Side-chain choices for a minibinder against Darcynin 1

The binder covers a surface of Darcynin 1 made of two helical stretches and neighboring strands. Tyrosines, leucines and valines make up much of it, with charged residues around the rim. The binder itself is a helical protein of 66 residues.

Target sequence: MRYGIVLTCTVTPRWLALSREERDAMRAAHLDPVFAAYADRVRARFFDAEAFNGRFSDFAVLETDDLGAYYFLVEALRDTPLVSEGHFVLGEVFLGVEDGFQAYQRALAEGAGSR

Starting binder sequence: SKREEFREKVLEKLDEGEKAGDEETELAFAFILHAWMQDEPLSPFAIKLTRALGYPEFVEGHEALQ

Predicted starting complex, target first:
Amino acid sequence: MRYGIVLTCTVTPRWLALSREERDAMRAAHLDPVFAAYADRVRARFFDAEAFNGRFSDFAVLETDDLGAYYFLVEALRDTPLVSEGHFVLGEVFLGVEDGFQAYQRALAEGAGSR
Amino acid sequence: SKREEFREKVLEKLDEGEKAGDEETELAFAFILHAWMQDEPLSPFAIKLTRALGYPEFVEGHEALQ
């Protein structure tokens, strides 16, 4: 199946206290390698969101057909200083299946839905 | 730990379903993995599907972790 994930997160005052140079170095050392390690199985796009809401500052849109790879990506991300030292706080996650309603109906032997 | 052992079993079933092209099994264990990752209860749909596939121990196992 093709999975879509919206992974939200919020940068903290600890992150915001870093210089631009320090933030760039932290991303290059700890964020980019995690996503690069799974790039063959997980496509990722990143979005700044702080101007659009007060609940989270950023989100990533992930696409994969290997949900286990997504799981290990998130575990690797949690182990970085970005997360473990409180620069980012991982927020609510939305997981879905592309065209999933049809797959759900097949999985339960669709027989209830005439119409 | 019990939590990690459960996760490992869920990942194994998910992988088995994916490799076999077994959509029902893959969906059931995708729902369970997501609930485990979020530390949330299983949805009613996830419970129904998992039991229907013959894996009630995964429903009970997840509930025991909540």

All structures and binding effects here are inferred by computation, not observed. Each step mutates the reference, meaning the best design so far, and is compared with it. Mutations carry forward only when a variant becomes the new reference.

In step 1, the binder carrying E18R is predicted to bind far better than the starting design, and it becomes the reference. On the binder's first helix, E18 sits near another negative charge, target D66. Arginine lies against D66 and forms a salt bridge with it. Trading repulsion for attraction likely explains the gain, even though binder D15 now approaches D66.

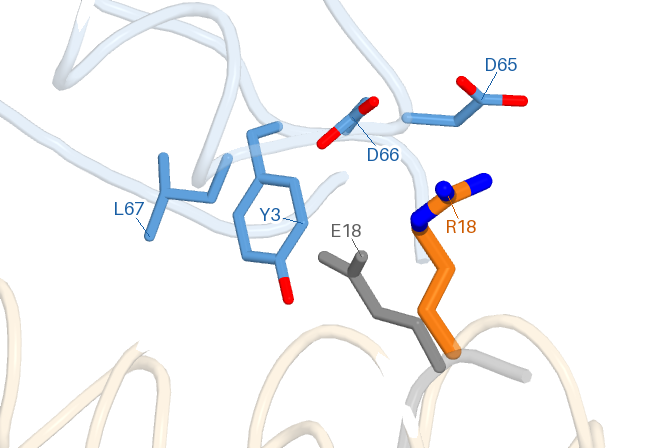
E18R near target D65, D66 and L67, with the old side chain gray, the new one orange and target residues blue. Dashes in these pictures mark polar contacts in a single prediction; the discussion ignores those that don't recur across predictions.

In step 2, with E26V, the modelled complex seems much more loosely bound. On the second helix, E26 rests against target M1 and hydrogen-bonds to its backbone and to target Y3. A valine side chain can make neither bond. The variant has no reliable placement on the target, which suggests that the glutamate is an anchor.

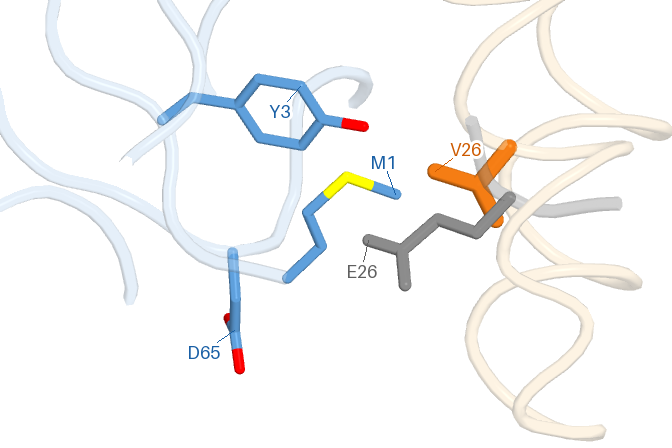
E26V beside target M1, Y3 and D65.

Step 3 is L33K+K48R, and the calculation suggests far poorer binding. L33, on the second helix, touches target L67 and Y71, while K48, on the third, touches target L108. No dependable bound structure emerges. A charge in the nonpolar site at 33 is a plausible cause, but this pair does not separate the mutations.

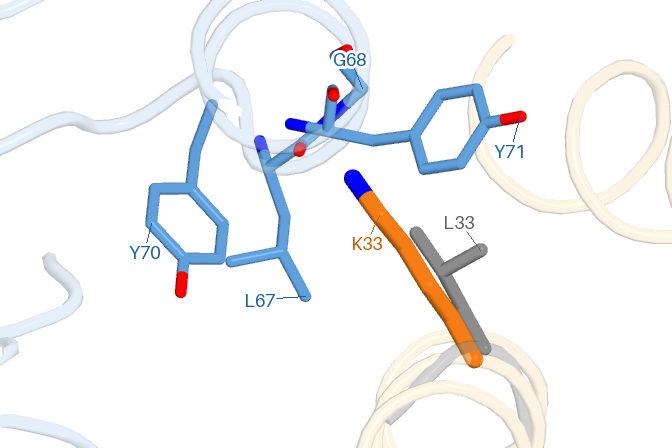
L33K, laid onto the earlier design's pose, near target L67, Y70 and Y71.

The A52L variant of step 4 is expected to bind about as well as the reference. On the third helix, A52 only grazes target G111, whereas leucine reaches target R115. Contact with a long, probably mobile loop side chain may be worth little, and alanine stays.

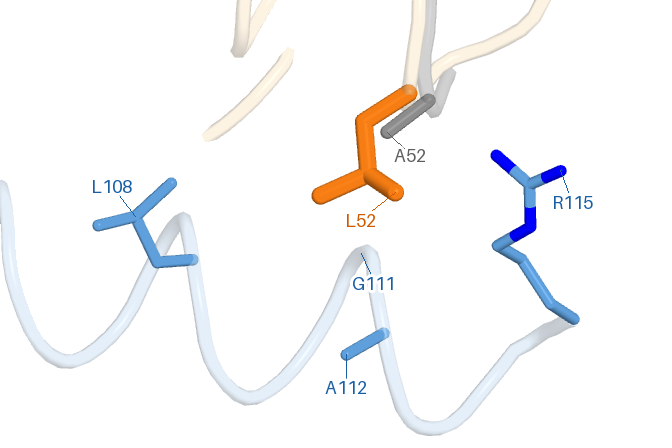
A52L near target L108, G111 and R115.

In step 5, the binder carrying M37E+Q38V underperforms the reference in predicted binding. On the second helix, M37 nestles among target Y70, Y71 and V74, of which glutamate keeps only Y71. Position 38 brushes target V93 before and after. Binder R7 also trades its hydrogen bond to Y71 for a salt bridge with target E75. Lost nonpolar packing may be responsible, though neither mutation is tested alone.

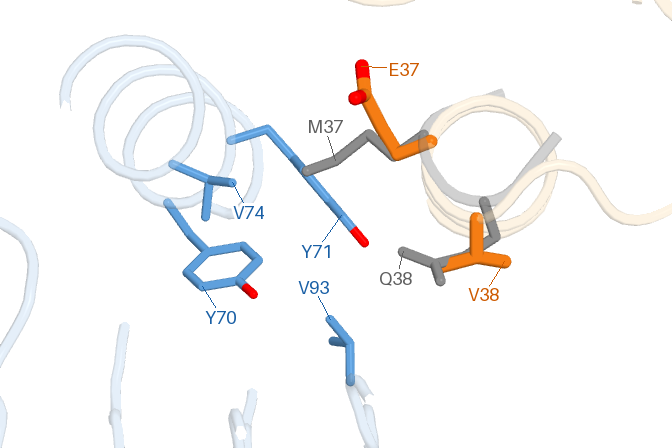
M37E+Q38V with target Y70, Y71, V74 and V93.

With L33S, step 6, the computed complex is much more loosely bound. Serine still touches target Y71 but cannot reach target L67, and binder R7 again loses its hydrogen bond to Y71. A small polar side chain apparently cannot replace the leucine that spans this hydrophobic patch.

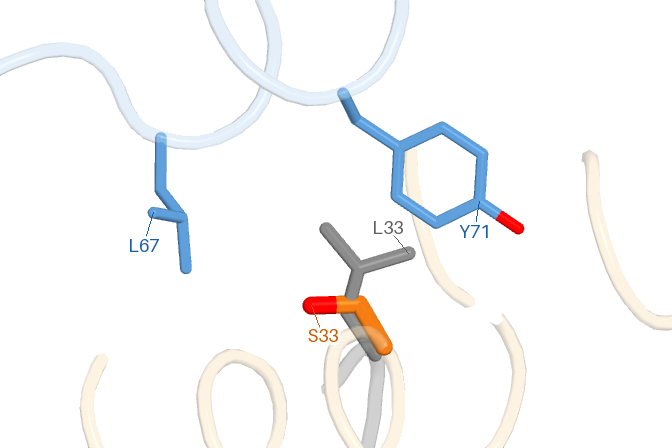
L33S beside target L67 and Y71.

Modelling F45K in step 7 suggests better binding, and this variant becomes the reference. On the third helix, F45 lies against target Y104 and L108. Lysine gives up L108 but stays against Y104 and adds a backbone-mediated hydrogen bond with it. Binder L49 now meets both Y104 and L108. The gain may come from adding a polar bond while a neighbor takes over the packing.

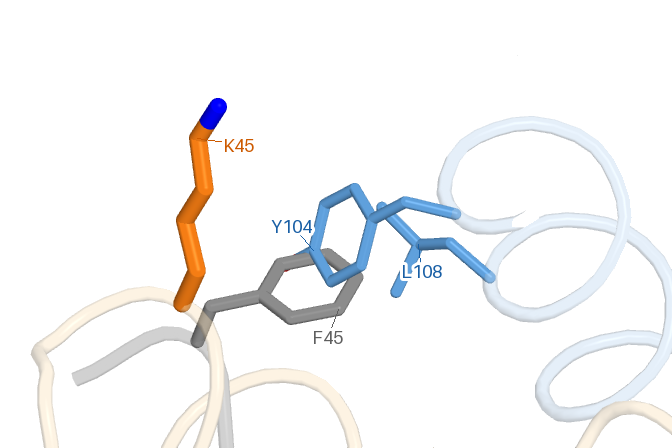
F45K beside target Y104 and L108.

The M37Q+V59D variant of step 8 is expected to bind far worse. Glutamine, like glutamate, keeps target Y71 but loses Y70 and V74, and binder R7 loses its hydrogen bond. Position 59, on the fourth helix, has no consistent target contact with either side chain. Aspartate there might disturb the binder's own fold, so the loss cannot be assigned to M37Q alone.

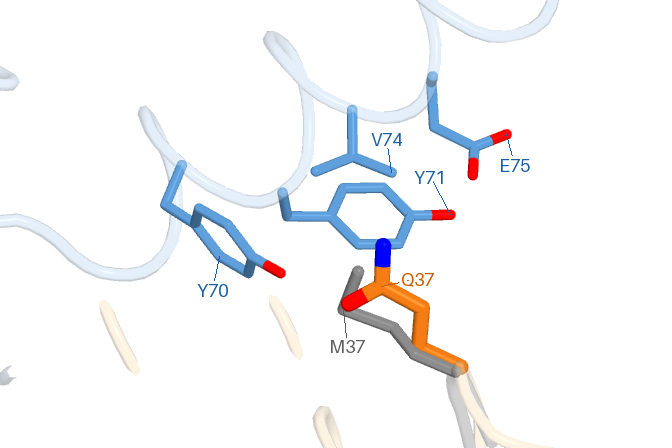
M37Q among target Y70, Y71, V74 and E75.

In step 9, the binder carrying E24L is predicted to underperform the reference. Early in the second helix, E24 touches target A107 and the like-charged E110. Leucine removes that repulsion and meets target Y104, A107 and L108. However, binder L27 loses target A103, binder F31 loses Y104, and the K45 hydrogen bond disappears, while binder E23 ends up near E110. The new packing seems to come at its neighbors' expense.

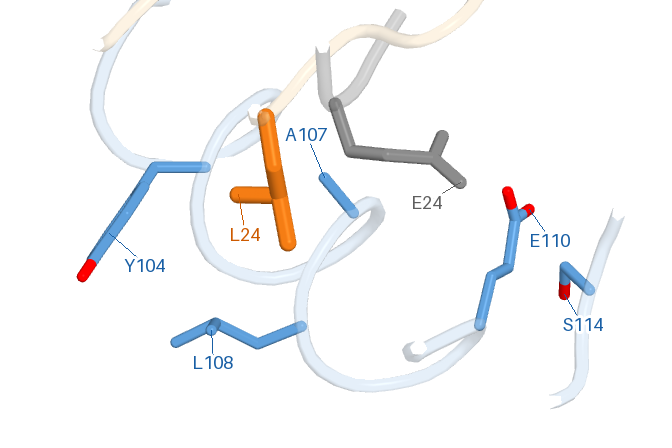
E24L near target Y104, A107, L108 and E110.

With E26V+A30V in step 10, the modelled complex seems far more loosely bound. Binder A30 lies against target Y3, the same tyrosine that E26 hydrogen-bonds to. The variant cannot be placed with confidence. Since E26V does this by itself, the step says little about valine at 30.

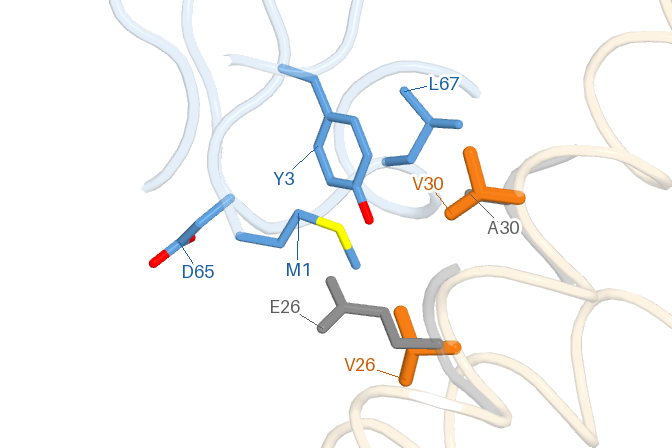
E26V+A30V near target M1, Y3, D65 and L67.

For L27V, step 11, the calculation suggests much poorer binding. On the second helix, L27 spans target M1, A103 and Y104. Valine retains only M1, and the hydrogen bond between binder K45 and Y104 is lost. Both side chains are hydrophobic, so the likely issue is reach.

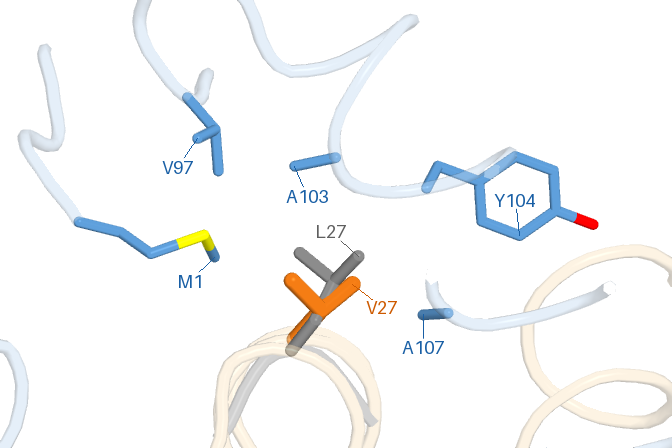
L27V among target M1, V97, A103 and Y104.

The M37F variant of step 12 is predicted to bind far worse. The ring contacts target Y71 and E75 but leaves Y70 and V74. Binder R7 and L11 both lose Y71, although L11 gains target F72 and binder H34 gains a hydrogen bond to Y71. Every replacement at 37 gives up Y70 and V74, which suggests that the site needs methionine's flexible shape as well as its nonpolar character.

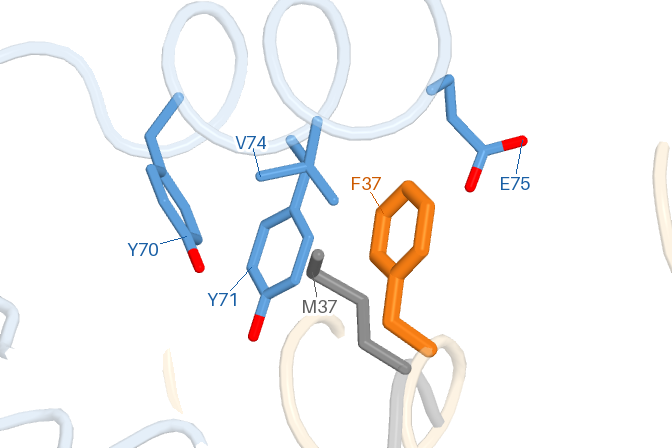
M37F among target Y70, Y71, V74 and E75.

In step 13, the binder carrying L33F falls short of the reference in computed binding. Phenylalanine keeps target L67 and Y71, but binder L11, H34 and M37 lose target Y71, V93 and V74, respectively. The larger ring probably pushes its neighbors out of place. Together with the serine result, this points to a leucine-sized site.

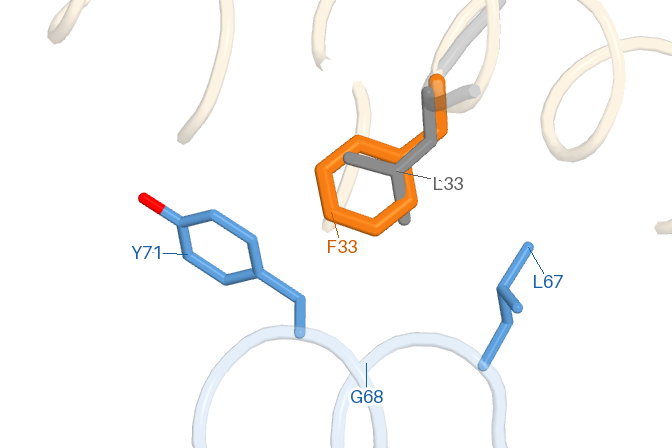
L33F beside target L67, G68 and Y71.

With E24G+A52L in step 14, the modelled complex seems more tightly bound, and both mutations enter the reference. Glycine only skims target A107 and removes the negative charge near target E110 without adding bulk. Leucine at 52 settles against target L108 and G111, which alanine hardly reaches. Either change could contribute, although A52L made no clear difference on an earlier reference.

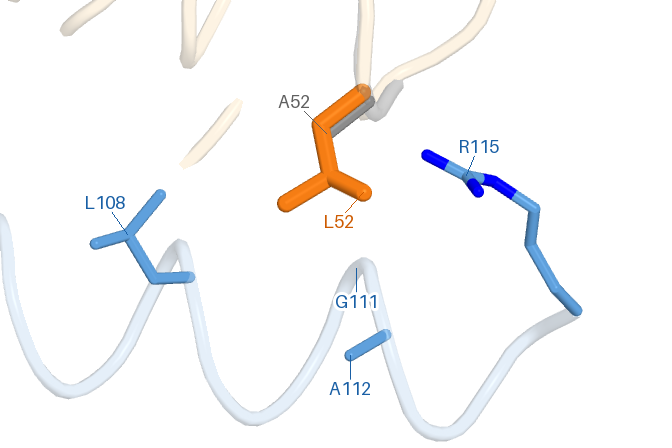
A52L with target L108, G111, A112 and R115.

Modelling the reversal L52A in step 15 suggests essentially unchanged binding, so the reference keeps L52. Alanine again makes only glancing contact with target L108 and G111, while binder L49 regains L108. This variant isolates E24G as the likely source of the previous gain. Since leucine at 24 also removes the charge yet fares worse, small size seems to matter too.

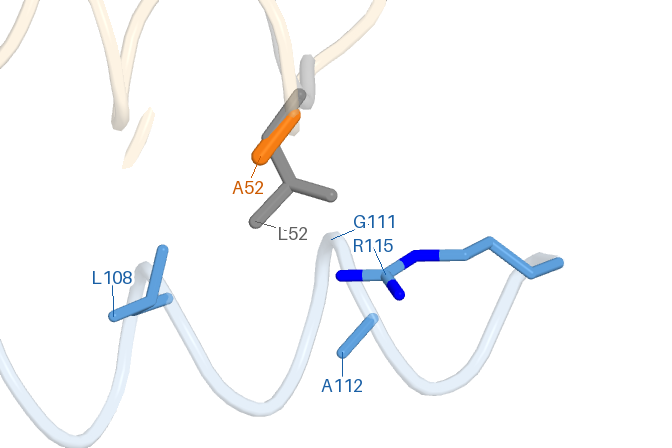
L52A with target L108, G111, A112 and R115.

The S43T variant of step 16 is expected to bind about equally well and is not kept. Position 43 lies in a binder loop, where neither serine nor the chemically similar threonine makes lasting contact with the target.

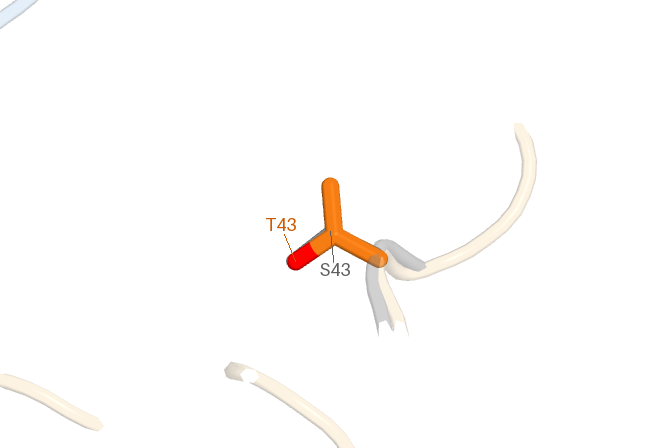
S43T, with no target residue close enough to draw.

In step 17, the binder carrying K48R matches the reference in predicted binding, and lysine stays. Both long, positive side chains lean on target L108. This tolerance supports L33K as the main cause of the loss in step 3, though the reference has changed since.

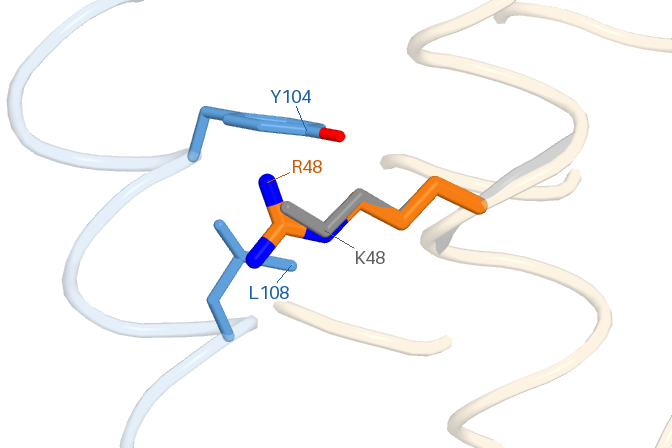
K48R near target Y104 and L108.

With F31M+S43T in step 18, the modelled complex seems about as tightly bound, and the reference stands. On the second helix, methionine preserves the contact that F31 makes with target Y104, while position 43 still has no steady partner. An aromatic ring appears unnecessary at 31.

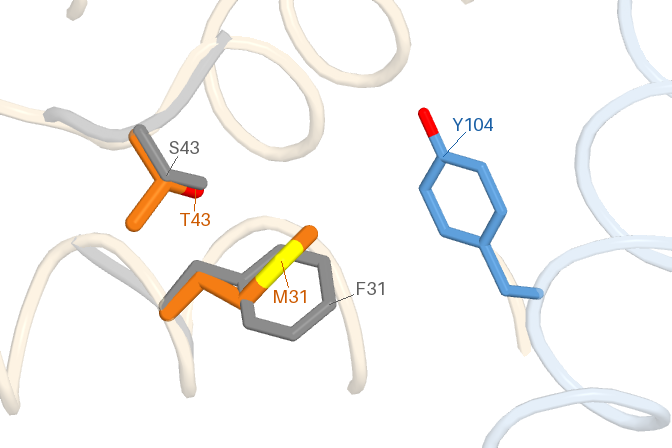
F31M+S43T with target Y104.

The best design overall is the step 14 variant, which carries E18R+E24G+F45K+A52L. It is predicted to bind far better than the start, and its interface is modelled with confidence.

Final binder sequence: SKREEFREKVLEKLDEGRKAGDEGTELAFAFILHAWMQDEPLSPKAIKLTRLLGYPEFVEGHEALQ

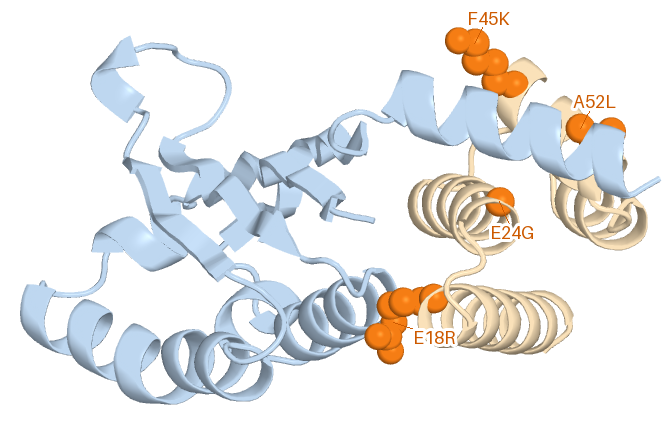
The whole final complex, with the target pale blue, the binder pale orange and side chains that differ from the start as orange spheres.

The predictions favor an interface carried by the binder's second helix. They favor glutamate at 26 for hydrogen bonding to target Y3, leucine at 27 to span target M1, A103 and Y104, leucine at 33 against target L67 and Y71, and methionine at 37 among target Y70, Y71 and V74. Around this core, they favor arginine at 18 opposite target D66, a minimal uncharged residue at 24 near target E110, and lysine at 45 beside target Y104. Binder positions 31, 43, 48 and 52 tolerate the substitutions tried.

They disfavor acidic side chains facing target D66 or E110, loss of the polar anchor at 26, a shorter side chain at 27, and polar or aromatic replacements at 33 and 37. Added hydrophobic bulk is also best avoided where it costs neighboring residues their contacts, as leucine does at 24.